Side-chain swaps in a nanobody against an endolysin

Let's begin with a tyrosine. It sits on a helix of our target, an endolysin, and several side chains of our nanobody binder gather around it. Every structure you will meet is computed, and every effect comes from a model's assessment of the predicted interface, with nothing measured.

Here is the target: MRTSQRGIDLIKSFEGLRLSAYQDSVGVWTIGYGTTRGVTRYMTITVEQAERMLSNDIQRFEPELDRLAKVPLNQNQWDALMSFVYNLGAANLASSTLLKLLNKGDYQGAADQFPRWVNAGGKRLDGLVKRRAAERALFLEPLS

And here is the starting nanobody: EVQLVESGGGLVQAGGSLRLSCVASGITSGLEFMAWYRQPPGNERDWVATIKGDRKNYADSVKGRFTVSRDNAKNTLYLQMNSLEPEDTATYYCWDTNRNIWGQGTLVTVSS

I number each chain sequentially, without an antibody numbering scheme, which makes our tyrosine the target's Tyr107. Against it lie the binder's Phe33 from CDR1, Thr50 from CDR2 and Trp95 from CDR3. The binder's framework joins in, with Tyr37, Arg45, Trp47 and Trp102 along the target stretch from Lys104 to Gln108. CDR2 also reaches the target loop around Pro72, while CDR3 meets the target's Asn74 and its tail, from Leu140 to Leu143.

Each trial makes its swaps in the running best binder and is compared with it. At first, that is the starting design.

1. We swap Arg99 to Gln in CDR3, and the design ranks worse. The arginine only grazes the target's Pro142. The glutamine grazes Pro142 and Leu143, and the binder's Thr50 gains packing against the target's Gly105. These contacts don't explain the setback, though the lost positive charge may matter. We keep the arginine.

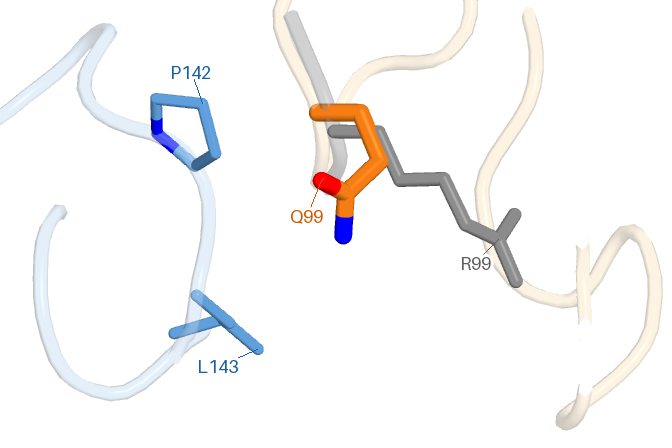
Arg99 to Gln, with the old side chain in gray, the new one in orange, and the target's Pro142 and Leu143 in blue. Here and below, any dashes link polar atoms that lie close in one sampled model; the description keeps to bonds found in a majority of the models.

2. In CDR2, Arg55 to Leu is predicted to weaken binding greatly. The arginine rests against the target's Pro72 and hydrogen-bonds to the backbone of Lys70. With leucine, the model cannot place the binder reliably, so we have no new contacts to read. Perhaps a purely hydrophobic side chain is poorly suited to a spot beside polar backbone.

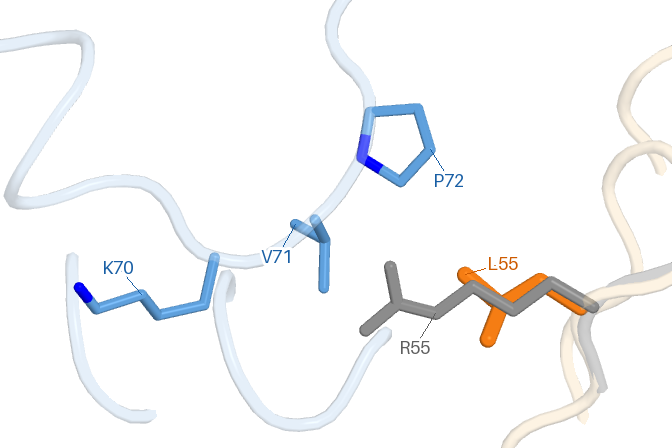
Arg55 to Leu beside the target's Lys70, Val71 and Pro72.

3. Staying in CDR2, Thr50 to Met ranks far worse. Threonine does two jobs in little space, hydrogen-bonding to the backbone of the target's Gly105 and touching Tyr107. The variant has no dependable binding geometry. Methionine is longer and has no hydroxyl, so I suspect both crowding and a lost hydrogen bond.

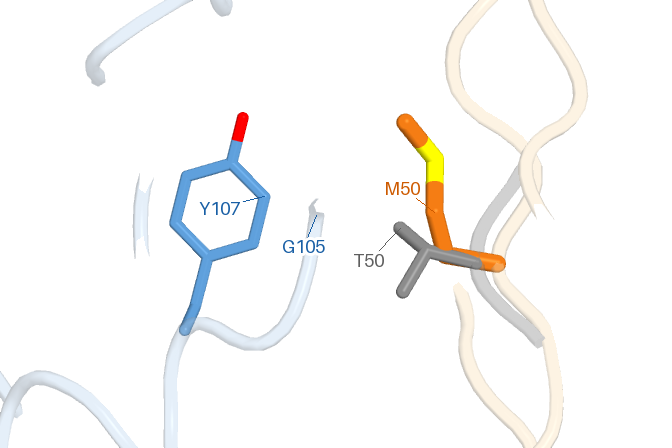
Thr50 to Met, laid onto the earlier design's pose, with the target's Gly105 and Tyr107.

4. Over in CDR1, Phe33 to Trp is computed to be highly unfavorable. Phenylalanine lies against the target's Tyr107, one aromatic residue on another, whereas tryptophan leaves the arrangement of the complex uncertain. It is still aromatic, but its double ring may be too much for the space.

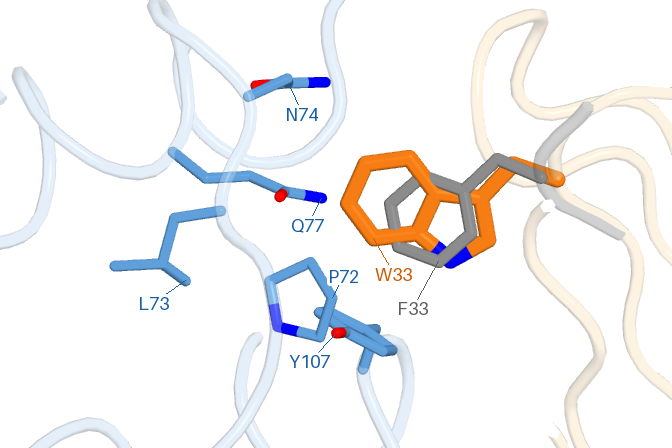
Phe33 to Trp among the target's Pro72, Leu73, Asn74, Gln77 and Tyr107.

5. Now take two CDR3 swaps together, Thr97 to Tyr and Asn98 to Tyr, which are predicted to impair binding severely. Thr97 only brushes the target's Asn74 and Gln77. Asn98 does more, hydrogen-bonding to Asn74 and meeting Leu143 through both packing and a backbone-to-backbone hydrogen bond. The variant yields no trustworthy contacts. Two large rings may overfill this region, but we cannot separate their effects.

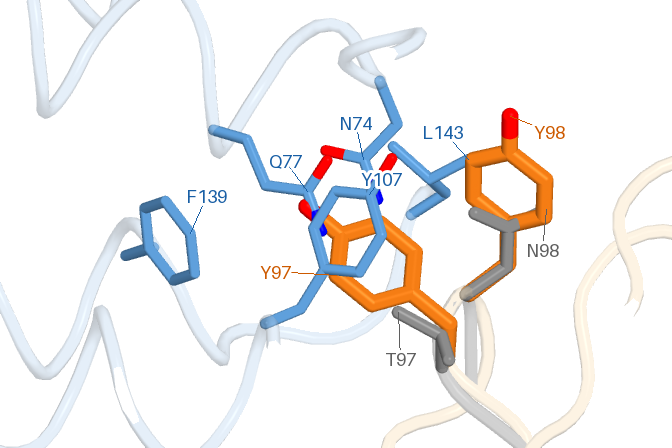
Thr97 to Tyr and Asn98 to Tyr, overlaid on the earlier pose, with the target's Asn74, Gln77, Tyr107, Phe139 and Leu143.

6. With Phe33 to Gln, the design ranks far worse. A flexible, polar amide replaces the ring that lies on the target's Tyr107, and the binder finds no settled position. Taken with the tryptophan result, this suggests a need for hydrophobic surface of a particular shape. The starting design is still the running best.

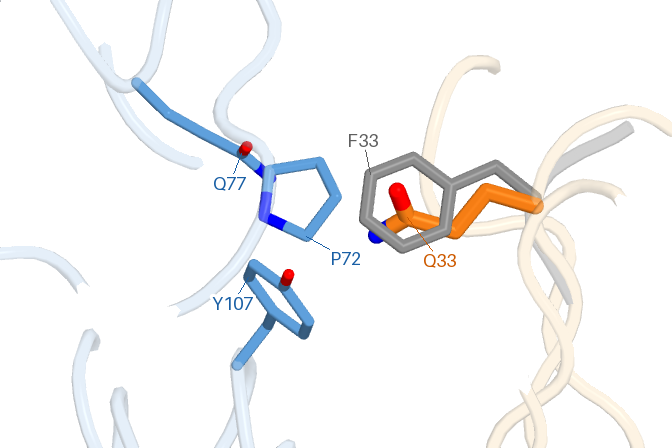
Phe33 to Gln, overlaid on the earlier pose, with the target's Pro72, Gln77 and Tyr107.

7. Back in CDR3, Thr97 to Val is predicted to strengthen binding greatly. Valine has nearly the shape of threonine, with a methyl in place of the hydroxyl. It still brushes the target's Gln77, though no longer Asn74, and the binder's Phe33 now packs against Gln77 too. The direct contacts hardly explain so large an effect, but I infer that a compact nonpolar group suits this spot. We carry Val97 forward.

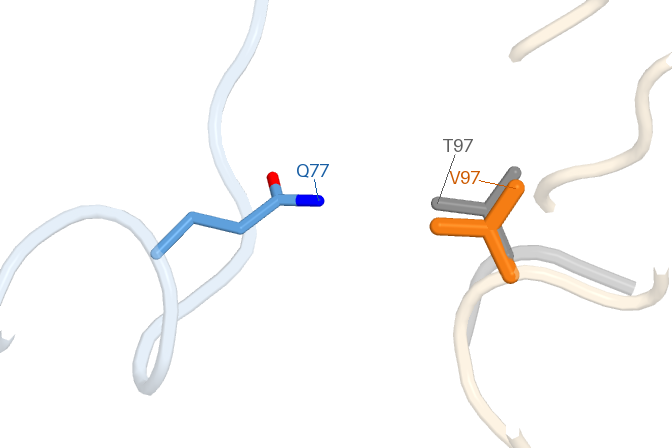
Thr97 to Val next to the target's Gln77.

8. Pairing Arg55 to Lys with Asn98 to Ser is predicted to be very harmful. In the running best, Arg55 leans on the target's Pro72, and Asn98 retains its hydrogen bonds to Asn74 and the Leu143 backbone. The variant's placement is too uncertain to interpret. Lysine preserves the charge, while serine shortens the reach, but this trial alone cannot assign the blame.

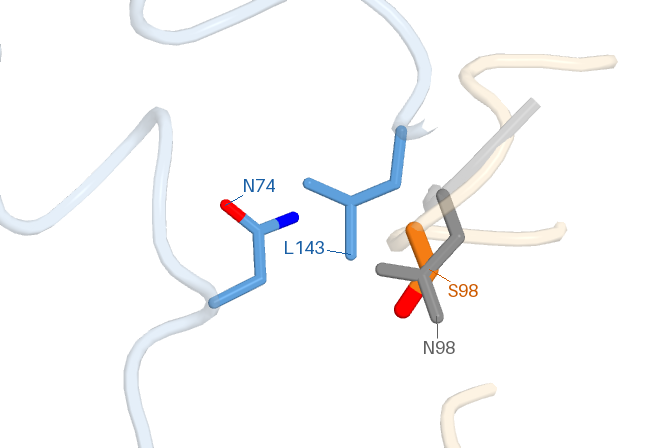
Asn98 to Ser with the target's Asn74 and Leu143.

9. Next come Phe33 to Gln and Arg55 to Trp, and together they rank far worse. Before the swaps, Phe33 touches the target's Gln77 and Tyr107, and Arg55 touches Pro72. Afterward, no reliable complex emerges. Gln33 is already very unfavorable by itself in the starting design, so we learn little about Trp55.

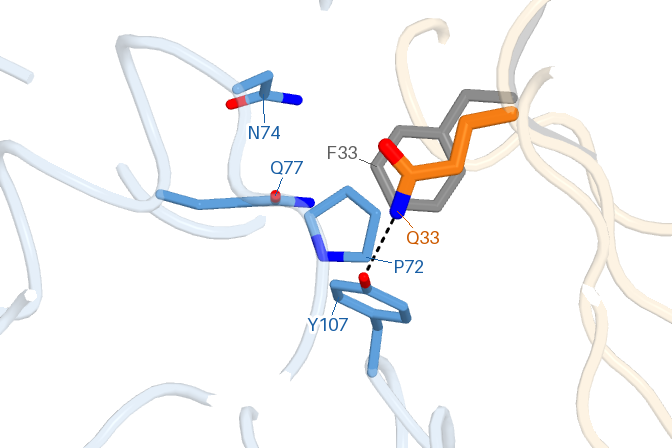
Phe33 to Gln among the target's Pro72, Asn74, Gln77 and Tyr107.

10. On its own, Asn98 to Ser is computed to be strongly unfavorable. Asparagine links CDR3 to both the target's Asn74 and Leu143, and with serine the model loses confidence in the complex. Serine may be too short to reach Asn74, which could also unsettle the backbone pairing with Leu143. This swap would be enough to account for trial 8.

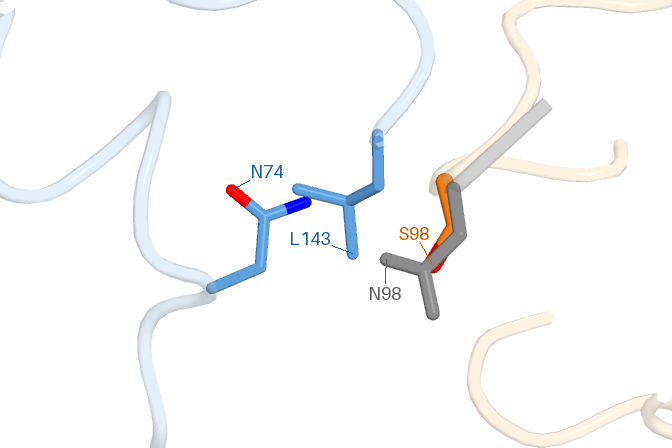
Asn98 to Ser, overlaid on the earlier pose, beside the target's Asn74 and Leu143.

11. We combine Arg55 to Asn with Val97 to Ile, and the design ranks better. Asparagine keeps the contact with the target's Pro72. Isoleucine, one carbon larger than valine, packs against Tyr107, where valine only skims Gln77. Elsewhere, the binder's Phe33 gains contact with the target's Asn74, and the binder's Lys52 hydrogen-bonds to the backbone of the target's Leu73. Fuller packing around the tyrosine is a plausible reason, although this trial isolates neither swap. Both go into the running best.

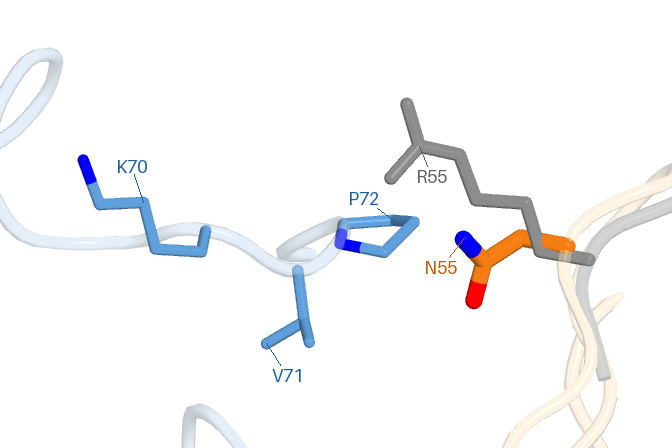
Arg55 to Asn beside the target's Lys70, Val71 and Pro72.

12. Phe33 to Tyr, together with Asn55 to Ser, is predicted to weaken binding sharply. Phe33 now sits against the target's Asn74, Gln77 and Tyr107, and Asn55 against Pro72. The variant cannot be positioned with any assurance. A ring so surrounded may have no room for a hydroxyl, but the serine could also contribute.

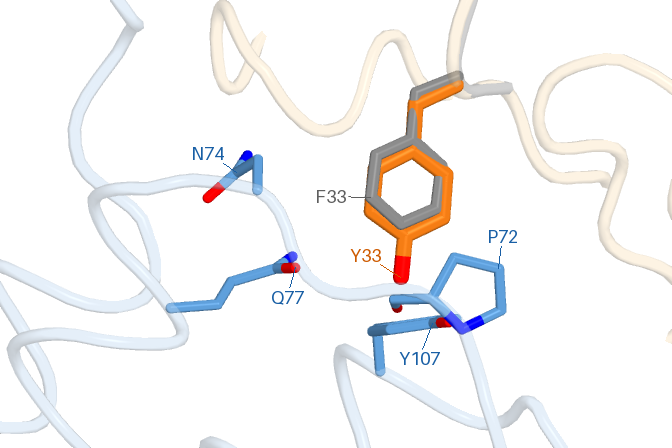
Phe33 to Tyr, overlaid on the earlier pose, with the target's Pro72, Asn74, Gln77 and Tyr107.

13. Swapping Asn55 to Arg is predicted to be harmless, leaving the ranking about the same. Arginine hydrogen-bonds to the backbone of the target's Lys70 and touches Val71 as well as Pro72. Meanwhile, the binder's Phe33 loses the target's Asn74, and its Lys52 loses the bond to Leu73, so gains and losses may cancel. This points to Ile97 as the likely source of the improvement in trial 11. The running best keeps Asn55.

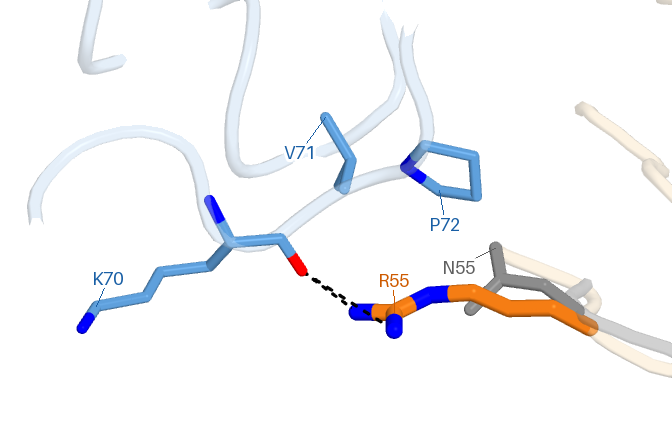
Asn55 to Arg with the target's Lys70, Val71 and Pro72.

14. When Phe33 to Tyr comes with Asn55 to Gln, the design ranks far worse. We can no longer trace the ring's packing against the target's Asn74, Gln77 and Tyr107, or position 55's contact with Pro72, because the geometry is unreliable. Tyrosine is the common factor with trial 12, which makes it the natural suspect, though neither trial tests it alone.

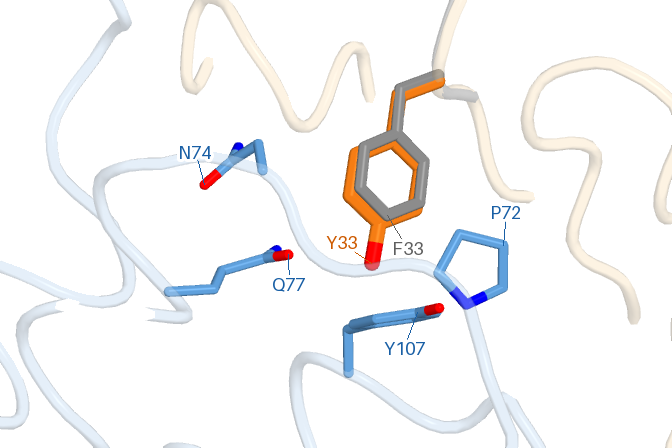
Phe33 to Tyr, placed on the earlier pose, near the target's Pro72, Asn74, Gln77 and Tyr107.

15. The single swap Phe33 to His is predicted to impair binding badly. Histidine offers a flat ring to the target's Asn74, Gln77 and Tyr107, where phenylalanine rests, yet it gives no clear binding arrangement. Being smaller and more polar, it probably fills that space less well.

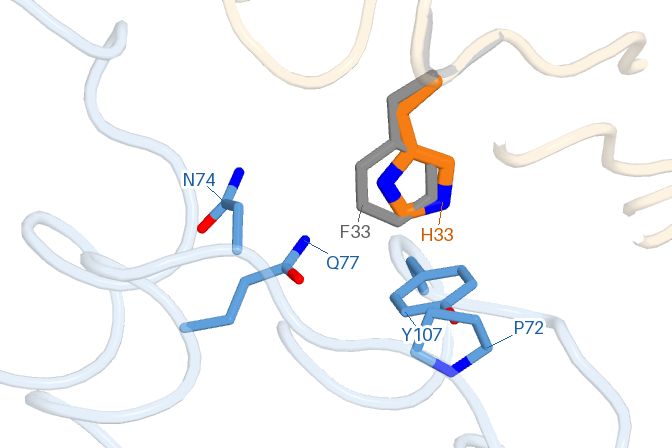
Phe33 to His, overlaid on the earlier pose, with the target's Pro72, Asn74, Gln77 and Tyr107.

16. Phe33 to Met, joined by Asn57 to Gly in CDR2, is computed to be very unfavorable. Phe33 meets the target's Asn74, Gln77 and Tyr107, while Asn57 lies against Lys104 and Gly105. Where the variant would sit is unclear. Methionine is hydrophobic but lacks a rigid ring, and glycine removes a side chain and loosens the backbone. Either could be responsible, and we keep neither.

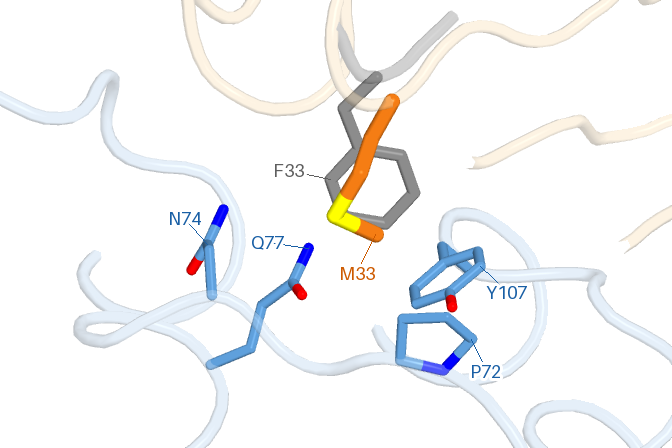
Phe33 to Met among the target's Pro72, Asn74, Gln77 and Tyr107.

So the overall best is the design from trial 11. It differs from the start by Arg55 to Asn and Thr97 to Ile, ranks far better than the start, and has a confidently predicted interface.

Here is its sequence: EVQLVESGGGLVQAGGSLRLSCVASGITSGLEFMAWYRQPPGNERDWVATIKGDNKNYADSVKGRFTVSRDNAKNTLYLQMNSLEPEDTATYYCWDINRNIWGQGTLVTVSS

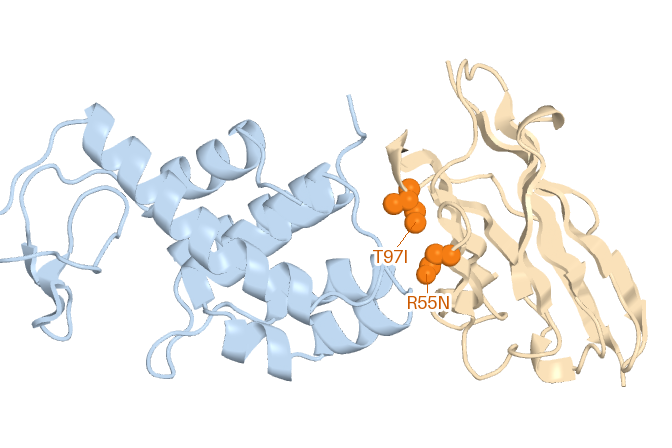
The whole final complex, with the target in pale blue, the binder in pale orange, and the changed side chains, Asn55 and Ile97, as orange spheres.

What, then, does this target want from a binder? The predictions favor closely fitted packing around its Tyr107, supplied by the binder's Phe33, Thr50, Trp95 and Ile97. At position 97 they favor a branched, nonpolar side chain, with valine far ahead of threonine and isoleucine apparently better still. At position 33 they favor phenylalanine, and at position 50 the small, hydrogen-bonding threonine.

Around that center, they favor keeping the binder's Asn98 as a bridge between the target's Asn74 and Leu143, and arginine over glutamine at position 99. Position 55, beside the target's Pro72, takes asparagine or arginine about equally well. The binder's Tyr37, Trp47, Lys52, Asn57, Asn100 and Trp102 complete the modelled interface, although, like Trp95, none is tested individually.

As for what to avoid, the predictions go against tryptophan, histidine or glutamine at binder position 33, methionine at 50, leucine at 55 and serine at 98. Tyrosine or methionine at 33, tyrosines at 97 and 98, and glycine at 57 also look risky, but there our evidence comes only from paired swaps.